The target is ACT domain protein from Eubacteriales.

Target sequence: MFIKQLSVFLENKRGRLVEITELIAQAGIDLRAVSLADTSDFGILRVIVDKPDEAEKVLRAAGHTVALTDVIAVGLKDDPGQFSKAIKVLAENNIQVEYMYAFTGNHQGTAYVIMKLDDLDAGIKALNQSGATILTTDDVYNM

Starting design, a nanobody numbered straight along its chain: QVQLQESGGGLVQAGGSLRLSCAASGNISSFPLLGWYRQAPGKEREFVAAINTSGRTFYADSVKGRFTISRDNAKNTVYLQMNSLKPEDTAVYYCASILEQYWGQGTQVTVSS

Structure prediction before any mutation:
């Protein structure tokens, strides 16, 4: 149920993002989702890839500072208000969404949102009880 | 869950120095990037400094040349040496595992004119 996100520290230097994305591509690793959390001092690049452990090794070997973080992918059917419903369920169960970002591409009329929660186990339980779809690791890595 | 505990805060006159310490309950070598943030009253938390497992350091522009971050893996501790302190450095300073977003409880630093 938990999927592994790469979290990569970006110094405020030109070309850092290009270098990271090229290293991932050269290793034959597919991007599933990407988000950049940027400040005036640094950025954190957050990516979902099909081969997270290999991507971590490749980036570390190139001198990048990287961690793997547990997140979930929540499926939202093509109905109005599905996102609001998921957020409301989490709020009603006192679960904080620390950040979220969209999955890349369209997957058979379902949008997927990557979520980092303060309590992933409780969040999964609450979302499952409400009938939301949470992707498995196979769903994410074998797309 | 890792626990981070800051110490070494206090009151100091402008131009003075303080050294902050951050002790971790877990092995600090397992965190790729450890560092310090600070938050002044009514402001958002801002980055101060970071150090990675290879000892490479990163600083906010506002503290470059005045602050030095270091780590001691044997003591399981990260340090922030703050020199030439200014009143605008007054804040609660938080130790953090930056990529994992674990936070300490904070230590108050007050710089008087």
């Amino acid at each position: 149920m938990f999927i592994k996100q790469l979290s990569v520290f970006l110094e405020n230097k030109r070309g850092r993002l290009v270098e990271i994305t090229e290293l991932i591509a050269q290793a034959g690793i597919d991007l599933r989702a990407v988000s950049l959390a940027d400040t005036s001092d640094f950025g954190i690049l957050r990516v979902i890839v099909d081969k997270p452990d290999e991507a971590e090794k490749v980036l570390r070997a190139a001198g990048h500072t990287v961690a793997l973080t547990d997140v979930i992918a929540v499926g939202l059917k093509d109905d109005p208000g599905q996102f609001s419903k998921a957020i409301k369920v989490l709020a009603e169960n006192n679960i904080q969404v620390e950040y979220m970002y969209a999955f890349t591409g369209n997957h058979q009329g379902t949008a997927y949102v990557i979520m980092k929660l303060d309590d992933l186990d409780a969040g999964i339980k609450a979302l499952n009880q409400s009938g939301a779809t949470i992707l498995t690791t196979d769903d994410v890595y074998n797309m | 869950q890792v626990q981070l505990q800051e110490s070494g805060g206090g009151l100091v006159q402008a131009g003075g120095s303080l050294r902050l310490s951050c002790a971790a309950s877990g092995n600090i070598s397992s965190f790729p990037l450890l560092g310090w943030y600070r938050q002044a009253p009514g402001k958002e938390r801002e980055f101060v400094a970071a150090i990675n497992t290879s000892g490479r350091t990163f600083y906010a522009d506002s503290v470059k040349g005045r602050f030095t971050i270091s780590r001691d893996n044997a003591k399981n501790t990260v340090y922030l040496q703050m020199n030439s302190l200014k009143p605008e450095d007054t804040a609660v300073y938080y130790c953090a595992s930056i990529l994992e977003q674990y936070w300490g409880q904070g230590t108050q630093v007050t710089v008087s004119s």

Everything that follows, structures and outcomes alike, is an in silico prediction of binding drawn from how a model scores the interface, and none of it was measured.

## Round 1: positions 33 and 58

The first round made two substitutions in the starting design: phenylalanine in place of Leu33 and isoleucine in place of Phe58. Leu33 sits in the binder's CDR1, where it packed against Phe9 and Thr65 of the target. Phe58 sits in CDR2 and lay against the target's Phe9 and Glu11. So one substitution brought in an aromatic ring, and the other took one away.

The pair ranked lower than the starting design, which therefore stayed the best design so far. In the new model, Phe33 touched the same two target residues as the leucine had. Ile58 still met Phe9 but no longer reached Glu11, and the neighboring Pro32 of the binder lost its contact with the target's Val66. The smaller, non-aromatic side chain at 58 may have cost some contact surface, but the two substitutions were made together and can't be judged separately.

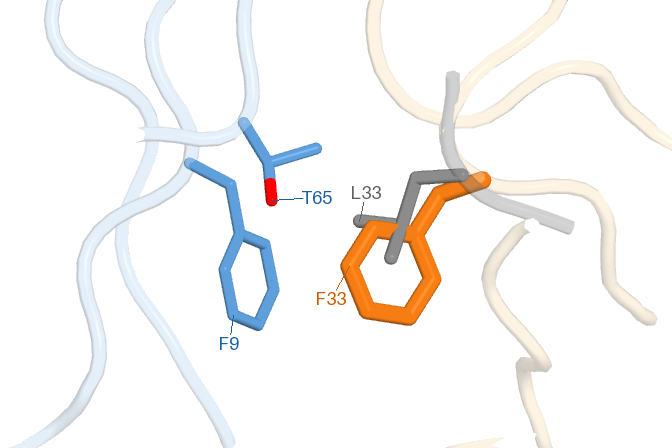
Phenylalanine (orange) in place of Leu33 (gray), with the target's Phe9 and Thr65 in blue. These views use one predicted model apiece and draw its polar contacts as dashes; a bond that most other predictions lack is treated as absent in the text.

## Round 2: positions 58 and 101

The next round went back to Phe58 with a different replacement, tyrosine, and added asparagine in place of Gln101. Phe58 was still packing on the target's Phe9 and Glu11. Gln101, in CDR3, made only a loose approach to the target's Arg46.

This pair ranked higher, and it became the best design so far. Tyr58 kept the packing on Phe9 and Glu11 and added a hydrogen bond to Glu11. Asn101 formed a hydrogen bond with the target's Glu98. A likely reason is that both new side chains offered polar groups to acidic residues while the aromatic ring at 58 was kept. How much each one contributed is not known.

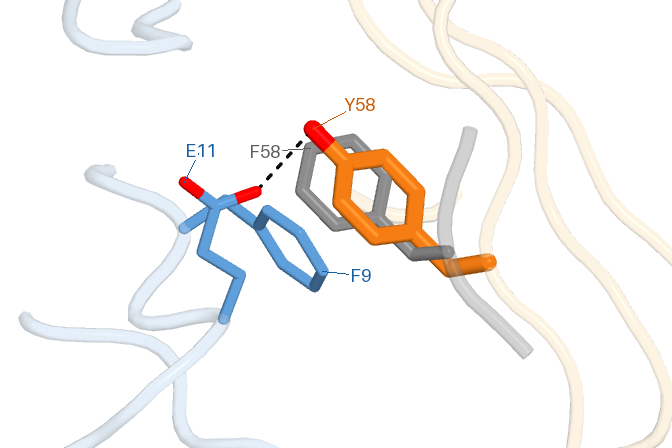
Tyrosine in place of Phe58, with the target's Phe9 and Glu11.

## Round 3: positions 28 and 53

Here glycine was put in place of Ile28, in CDR1, and serine in place of Thr53, in CDR2. Neither of the old residues had a lasting contact with the target. Both substitutions made a side chain smaller.

Predicted affinity increased, and the pair was carried forward into the best design so far. Yet neither Gly28 nor Ser53 touched the target in the new model either. The one change at the interface was elsewhere, where the binder's Glu100 came to rest against the target's Ala67. The contacts don't really explain this result, and it is safer to leave it unexplained.

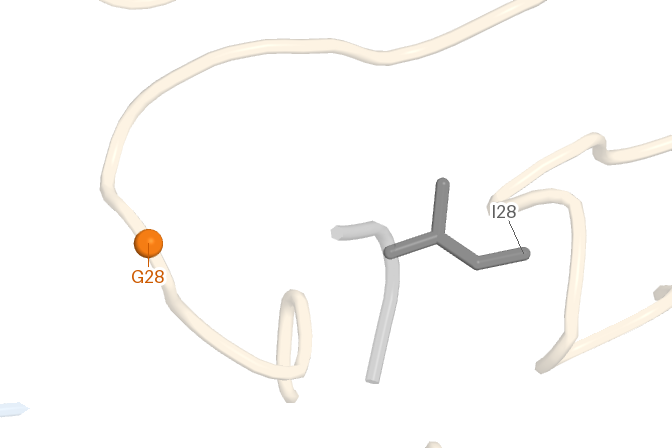
Glycine in place of Ile28, with the old binder laid onto the new pose; no target residue is close enough to be drawn.

## Round 4: position 98

This round made one substitution, proline in place of Ile98. That residue is in CDR3, and its side chain packed on the target's Phe42. Proline is smaller and makes the backbone more rigid.

The change was computed to be favorable, and proline joined the best design so far. Pro98 itself gave up the contact with Phe42 and came only loosely near Ile44. Its neighbors shifted: the binder's Phe47 now also reached Phe9, Leu99 reached Val8, and Asn101 packed on Tyr99 of the target. There were losses too, including the hydrogen bond from Tyr58 to Glu11, the contact of Pro32 with Val66, and that of Glu100 with Ala67. Perhaps the stiffer loop held its neighbors in a better arrangement, but the contacts only hint at that.

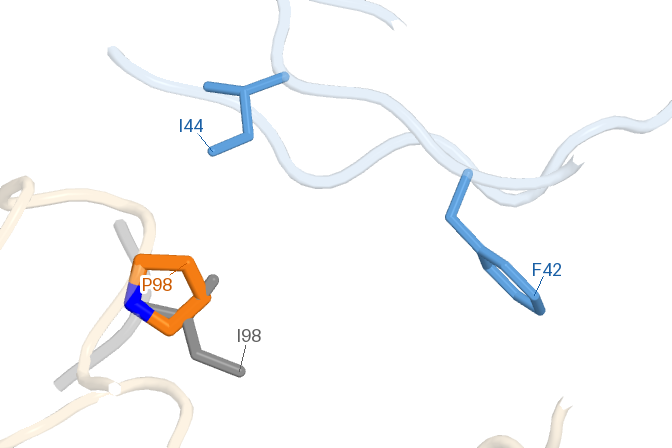
Proline in place of Ile98, with the target's Phe42 and Ile44.

## Round 5: positions 33 and 52

Position 33 came up again, this time with isoleucine in place of Leu33, together with threonine in place of Asn52. Leu33 still packed on the target's Phe9 and Thr65. Asn52, in CDR2, made a hydrogen bond to Thr65.

The double substitution ranked lower, so the best design so far did not change. Ile33 kept both of its predecessor's contacts. Thr52 was left only loosely near Thr65, without the hydrogen bond, while Tyr58 gained a contact with the target's Phe42. The lost hydrogen bond is the clearest change for the worse, though the isoleucine can't be ruled out as a cause.

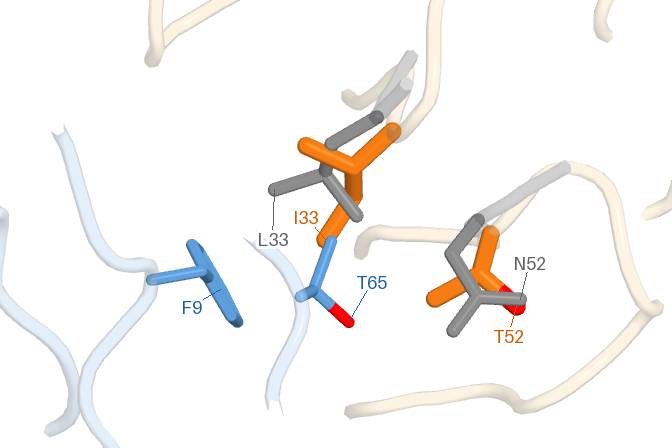
Isoleucine in place of Leu33 and threonine in place of Asn52, with the target's Phe9 and Thr65.

## Round 6: positions 33 and 99

Next came valine in place of Leu33 and glycine in place of Leu99. Leu33 touched what it had before, Phe9 and Thr65. Leu99, in CDR3, had the widest reach of any binder residue: it packed on Ser7, Val8, Phe9, Ile44, Thr65, Val66 and Ala67 of the target, and its backbone made a hydrogen bond to Ser7.

Predicted affinity decreased by a large margin, and the pair was dropped. The model could not place this binder on the target with any confidence, so the new contacts can't be read. Both substitutions removed greasy bulk, and glycine removed nearly all of it at 99. That probably weakened the hydrophobic contact, but the round does not show which position mattered more.

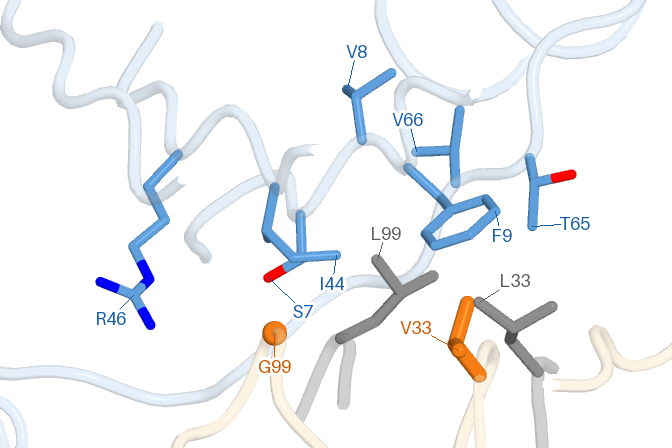
Glycine in place of Leu99 and valine in place of Leu33, with target residues including Phe9, Ile44, Thr65 and Val66.

## Round 7: position 101

A single substitution followed, glutamine in place of Asn101. The asparagine had its hydrogen bond to the target's Glu98 and packed on Tyr99. Glutamine carries the same amide group on a side chain one carbon longer.

The substitution was computed to be unfavorable, and Asn101 stayed. Gln101 hovered near Ile44, Arg46, Glu98 and Tyr99 without settling on any of them, and the hydrogen bond was gone. Elsewhere, Pro32 and Glu100 each gained contact with Ala67, and Tyr58 with Phe42, but these did not make up the difference. The extra length probably suited this spot less well than the shorter asparagine.

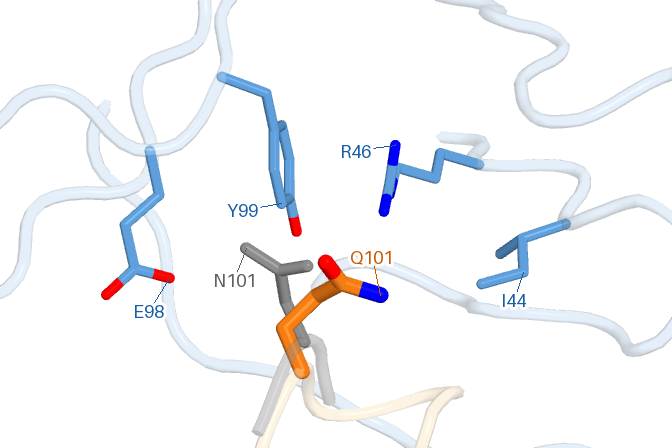
Glutamine in place of Asn101, with the target's Ile44, Arg46, Glu98 and Tyr99.

## Round 8: position 99

Leu99 was then tested alone, with glutamine in its place. The leucine was still packed into its broad patch of the target, from Ser7 to Phe9 along one stretch and from Thr65 to Ala67 along another, with Ile44 as well. Glutamine is similar in length but polar.

This version ranked lower, and the best design so far kept its leucine. The side chain of Gln99 did find hydrogen bonds, to the backbone of Ser7 and of Thr65. It packed only on Ser7, Phe9 and Ala67, however, losing Val8, Ile44 and Val66. New hydrogen bonds appeared from Arg56 to the backbone of Gly63 and from Tyr58 to Thr65, while Asn101 lost Tyr99. The likely reason is that a polar side chain is a poor substitute for a greasy one on a largely hydrophobic patch, even when it finds hydrogen-bonding partners.

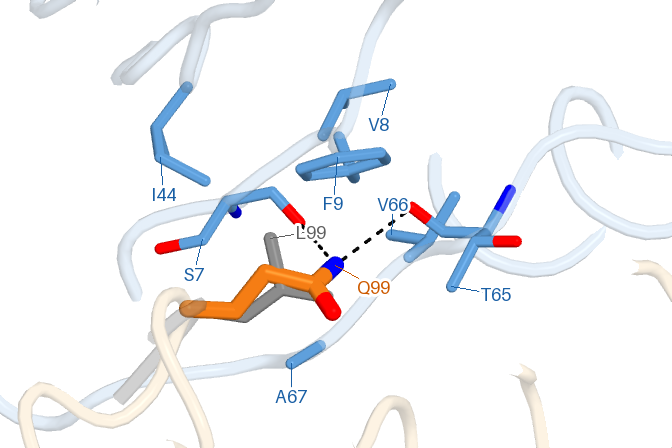
Glutamine in place of Leu99, with the target's Ser7, Val8, Phe9, Ile44, Thr65, Val66 and Ala67.

## Round 9: positions 32 and 99

This round put leucine in place of Pro32 and isoleucine in place of Leu99. Pro32, in CDR1, lay only loosely near the target's Thr65, Val66 and Ala67. Leu99 held the same broad patch as before. Isoleucine has the same atoms as leucine, branched closer to the backbone.

The combination ranked far lower and was not kept. Leu32 did pack more firmly on Thr65, Val66 and Ala67. Ile99, though, had only loose contacts where leucine had packed, and its backbone hydrogen bond to Ser7 was lost. Leu33 also lost Thr65, and Asn101 lost Tyr99. The change of shape at 99 may have loosened the center of the interface, but the new leucine at 32 could have played a part.

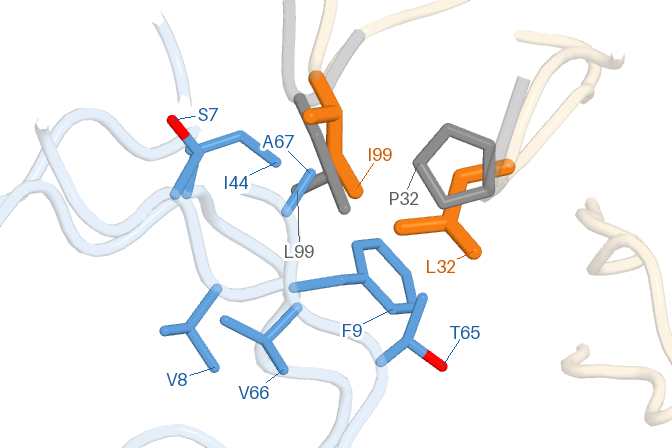
Isoleucine in place of Leu99 and leucine in place of Pro32, with target residues including Ser7, Phe9, Thr65 and Ala67.

## Round 10: positions 58 and 98

Two earlier positions returned together, with asparagine in place of Tyr58 and arginine in place of Pro98. Tyr58 packed on the target's Phe9 and Glu11. Pro98 was only loosely near Ile44.

Predicted affinity decreased, and both earlier residues stayed. Asn58 touched Phe9, Glu11 and also Phe42, and Arg56 gained hydrogen bonds to Thr65 and to the backbone of Gly63. Arg98 packed on Ile44 but came close to the target's Arg46, which carries the same positive charge. That repulsion is a plausible cause, as is the loss of the aromatic ring at 58, and this round can't separate them.

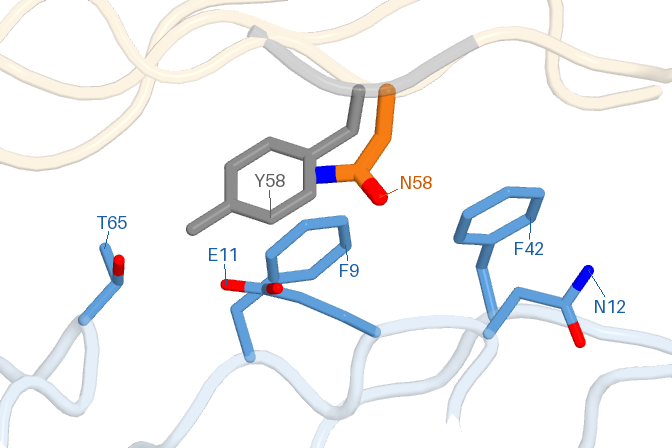
Asparagine in place of Tyr58, with target residues including Phe9, Glu11, Phe42 and Thr65.

## Round 11: positions 33 and 52

Phenylalanine in place of Leu33 was tried once more, now with isoleucine in place of Asn52. Leu33 packed on Phe9 and Thr65, and Asn52 still made its hydrogen bond to Thr65.

The pair ranked far lower, and the best design so far stood. Phe33 touched Phe9 and Phe42, while Ile52 packed on Phe9 and Thr65 but could not replace the hydrogen bond. Some contacts were gained, among them one from Tyr58 to Glu11. Others disappeared: Phe47 with Phe9, Leu99 with Val8, and Asn101 with Tyr99. The larger ring at 33 and the greasy side chain at 52 may together have disturbed the packing around them.

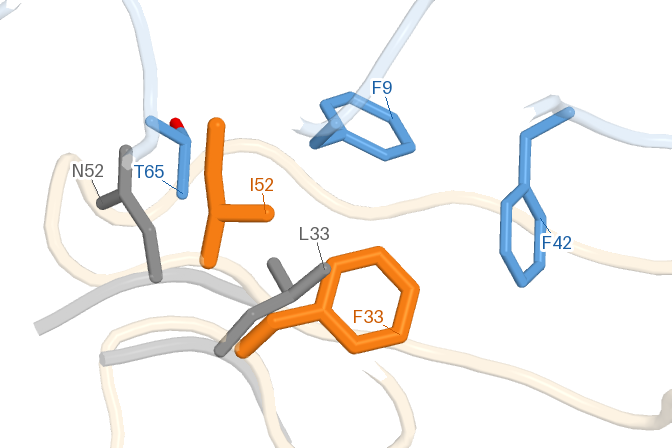
Phenylalanine in place of Leu33 and isoleucine in place of Asn52, with the target's Phe9, Phe42 and Thr65.

## Round 12: position 101

Position 101 was tested alone again, with aspartate in place of Asn101. The asparagine was bonded to Glu98 and packed on Tyr99. Aspartate is almost the same size but carries a negative charge.

The substitution ranked lower, and asparagine was kept. Asp101 lost both contacts and sat near Glu98, also negative. Repulsion between the two is the likely reason, and a new contact between Tyr58 and the target's Phe42 did not offset it.

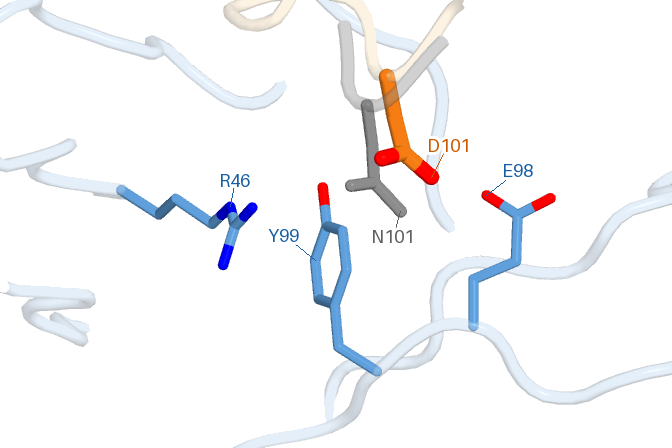
Aspartate in place of Asn101, with the target's Arg46, Glu98 and Tyr99.

## Round 13: positions 59 and 99

Phenylalanine now took the place of Tyr59, and valine that of Leu99. Tyr59, in CDR2, only came loosely near the target's Phe42. Leu99 held its usual broad patch and its backbone hydrogen bond to Ser7.

The pair was computed to be unfavorable and went no further. Phe59 sat just as loosely as the tyrosine had. Val99 kept Ser7, Phe9 and Ala67, but lost the rest of the patch and the hydrogen bond. Valine's smaller size probably explains the lost packing, though the change at 59 was not tested by itself.

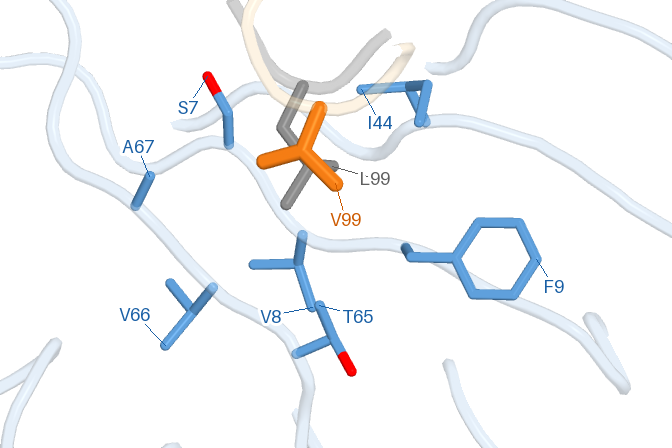
Valine in place of Leu99, with the target's Ser7, Val8, Phe9, Ile44, Thr65, Val66 and Ala67.

## Round 14: positions 33 and 56

This round joined isoleucine in place of Leu33 with glutamine in place of Arg56. Leu33 had its familiar contacts with Phe9 and Thr65. Arg56, in CDR2, formed a salt bridge with the target's Glu11, though it also lay near the like-charged Arg16.

The double substitution ranked lower, and the best design so far was unchanged. Ile33 again kept the leucine's contacts. Gln56, which has no charge, found no lasting contact at all. Losing the salt bridge is the likeliest cause, with some doubt left over the isoleucine.

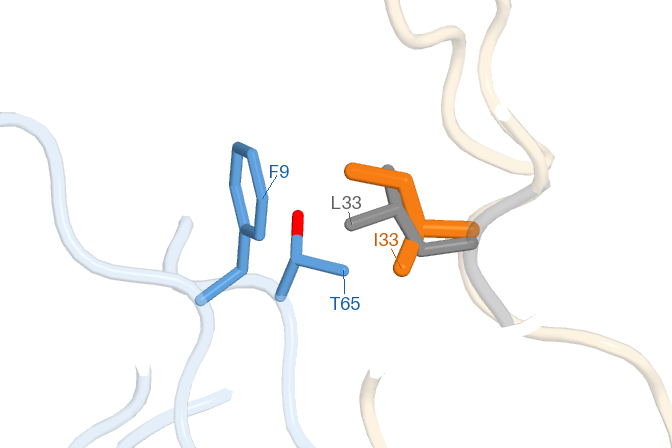
Isoleucine in place of Leu33, with the target's Phe9 and Thr65.

## Round 15: position 33

Tyrosine went in place of Leu33, this time with no other substitution. The leucine was packed on Phe9 and Thr65. Tyrosine is larger, aromatic and carries a polar hydroxyl.

It ranked far lower, and Leu33 stayed. The model had no confidence in where this binder sat, so its contacts can't be used to explain the drop. Extra bulk or polarity at this spot may be to blame.

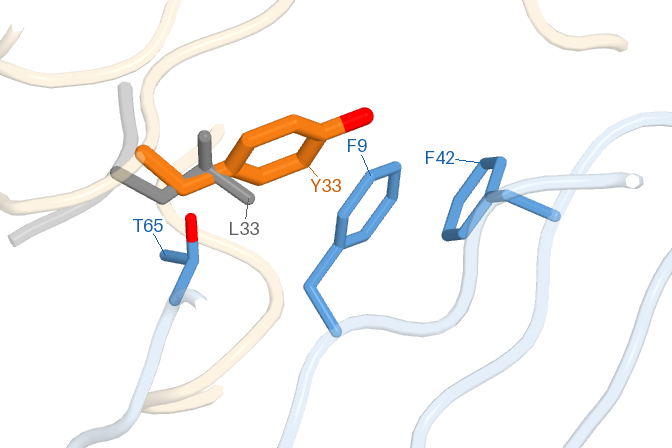
Tyrosine in place of Leu33, with the target's Phe9, Phe42 and Thr65.

## Where the design ended

The overall best was the design that came out of round 4. It differs from the starting design by Gly28, Ser53, Tyr58, Pro98 and Asn101, and it is predicted to bind far better.

Final design: QVQLQESGGGLVQAGGSLRLSCAASGNGSSFPLLGWYRQAPGKEREFVAAINSSGRTYYADSVKGRFTISRDNAKNTVYLQMNSLKPEDTAVYYCASPLENYWGQGTQVTVSS

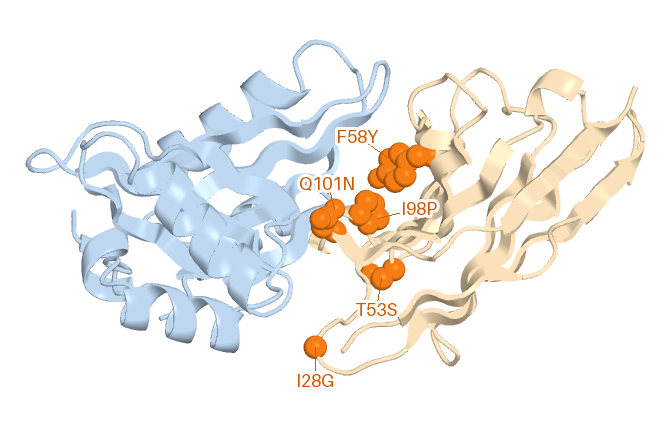
The whole final complex, target in pale blue and binder in pale orange, with the side chains that differ from the start as orange spheres.

## What this target wants from a binder

The predictions favor a greasy center with polar contacts around it. At the center is Leu99, spread over the target's Ser7 to Phe9, Ile44, and Thr65 to Ala67. Glutamine ranked lower there by itself, and glycine, isoleucine and valine did so in company, so leucine is the side chain to keep. Leu33, against Phe9 and Thr65, also looks worth keeping. Tyrosine alone ranked far lower, and phenylalanine, isoleucine and valine never helped, though each came with a second substitution. Phe47 adds an aromatic contact with Phe9 and Phe42, but it was never varied.

Around this center, the predictions favor side chains matched to their polar partners. Position 101 wants a short, uncharged amide facing Glu98: asparagine outranked both the longer glutamine and the negative aspartate. At 52, asparagine's hydrogen bond to Thr65 seems valuable, and at 56 so does arginine's salt bridge with Glu11, but both were tested only in pairs. Position 58 seems to suit an aromatic residue against Phe9 and Glu11, with the same caution.

At 98, proline was favored over isoleucine when tested alone, even though it touches the target little. The gain from Gly28 and Ser53 remains unexplained, so it offers no general rule.

What to avoid follows from this: polar or smaller side chains at 99, negative charge beside Glu98, and probably positive charge beside Arg46.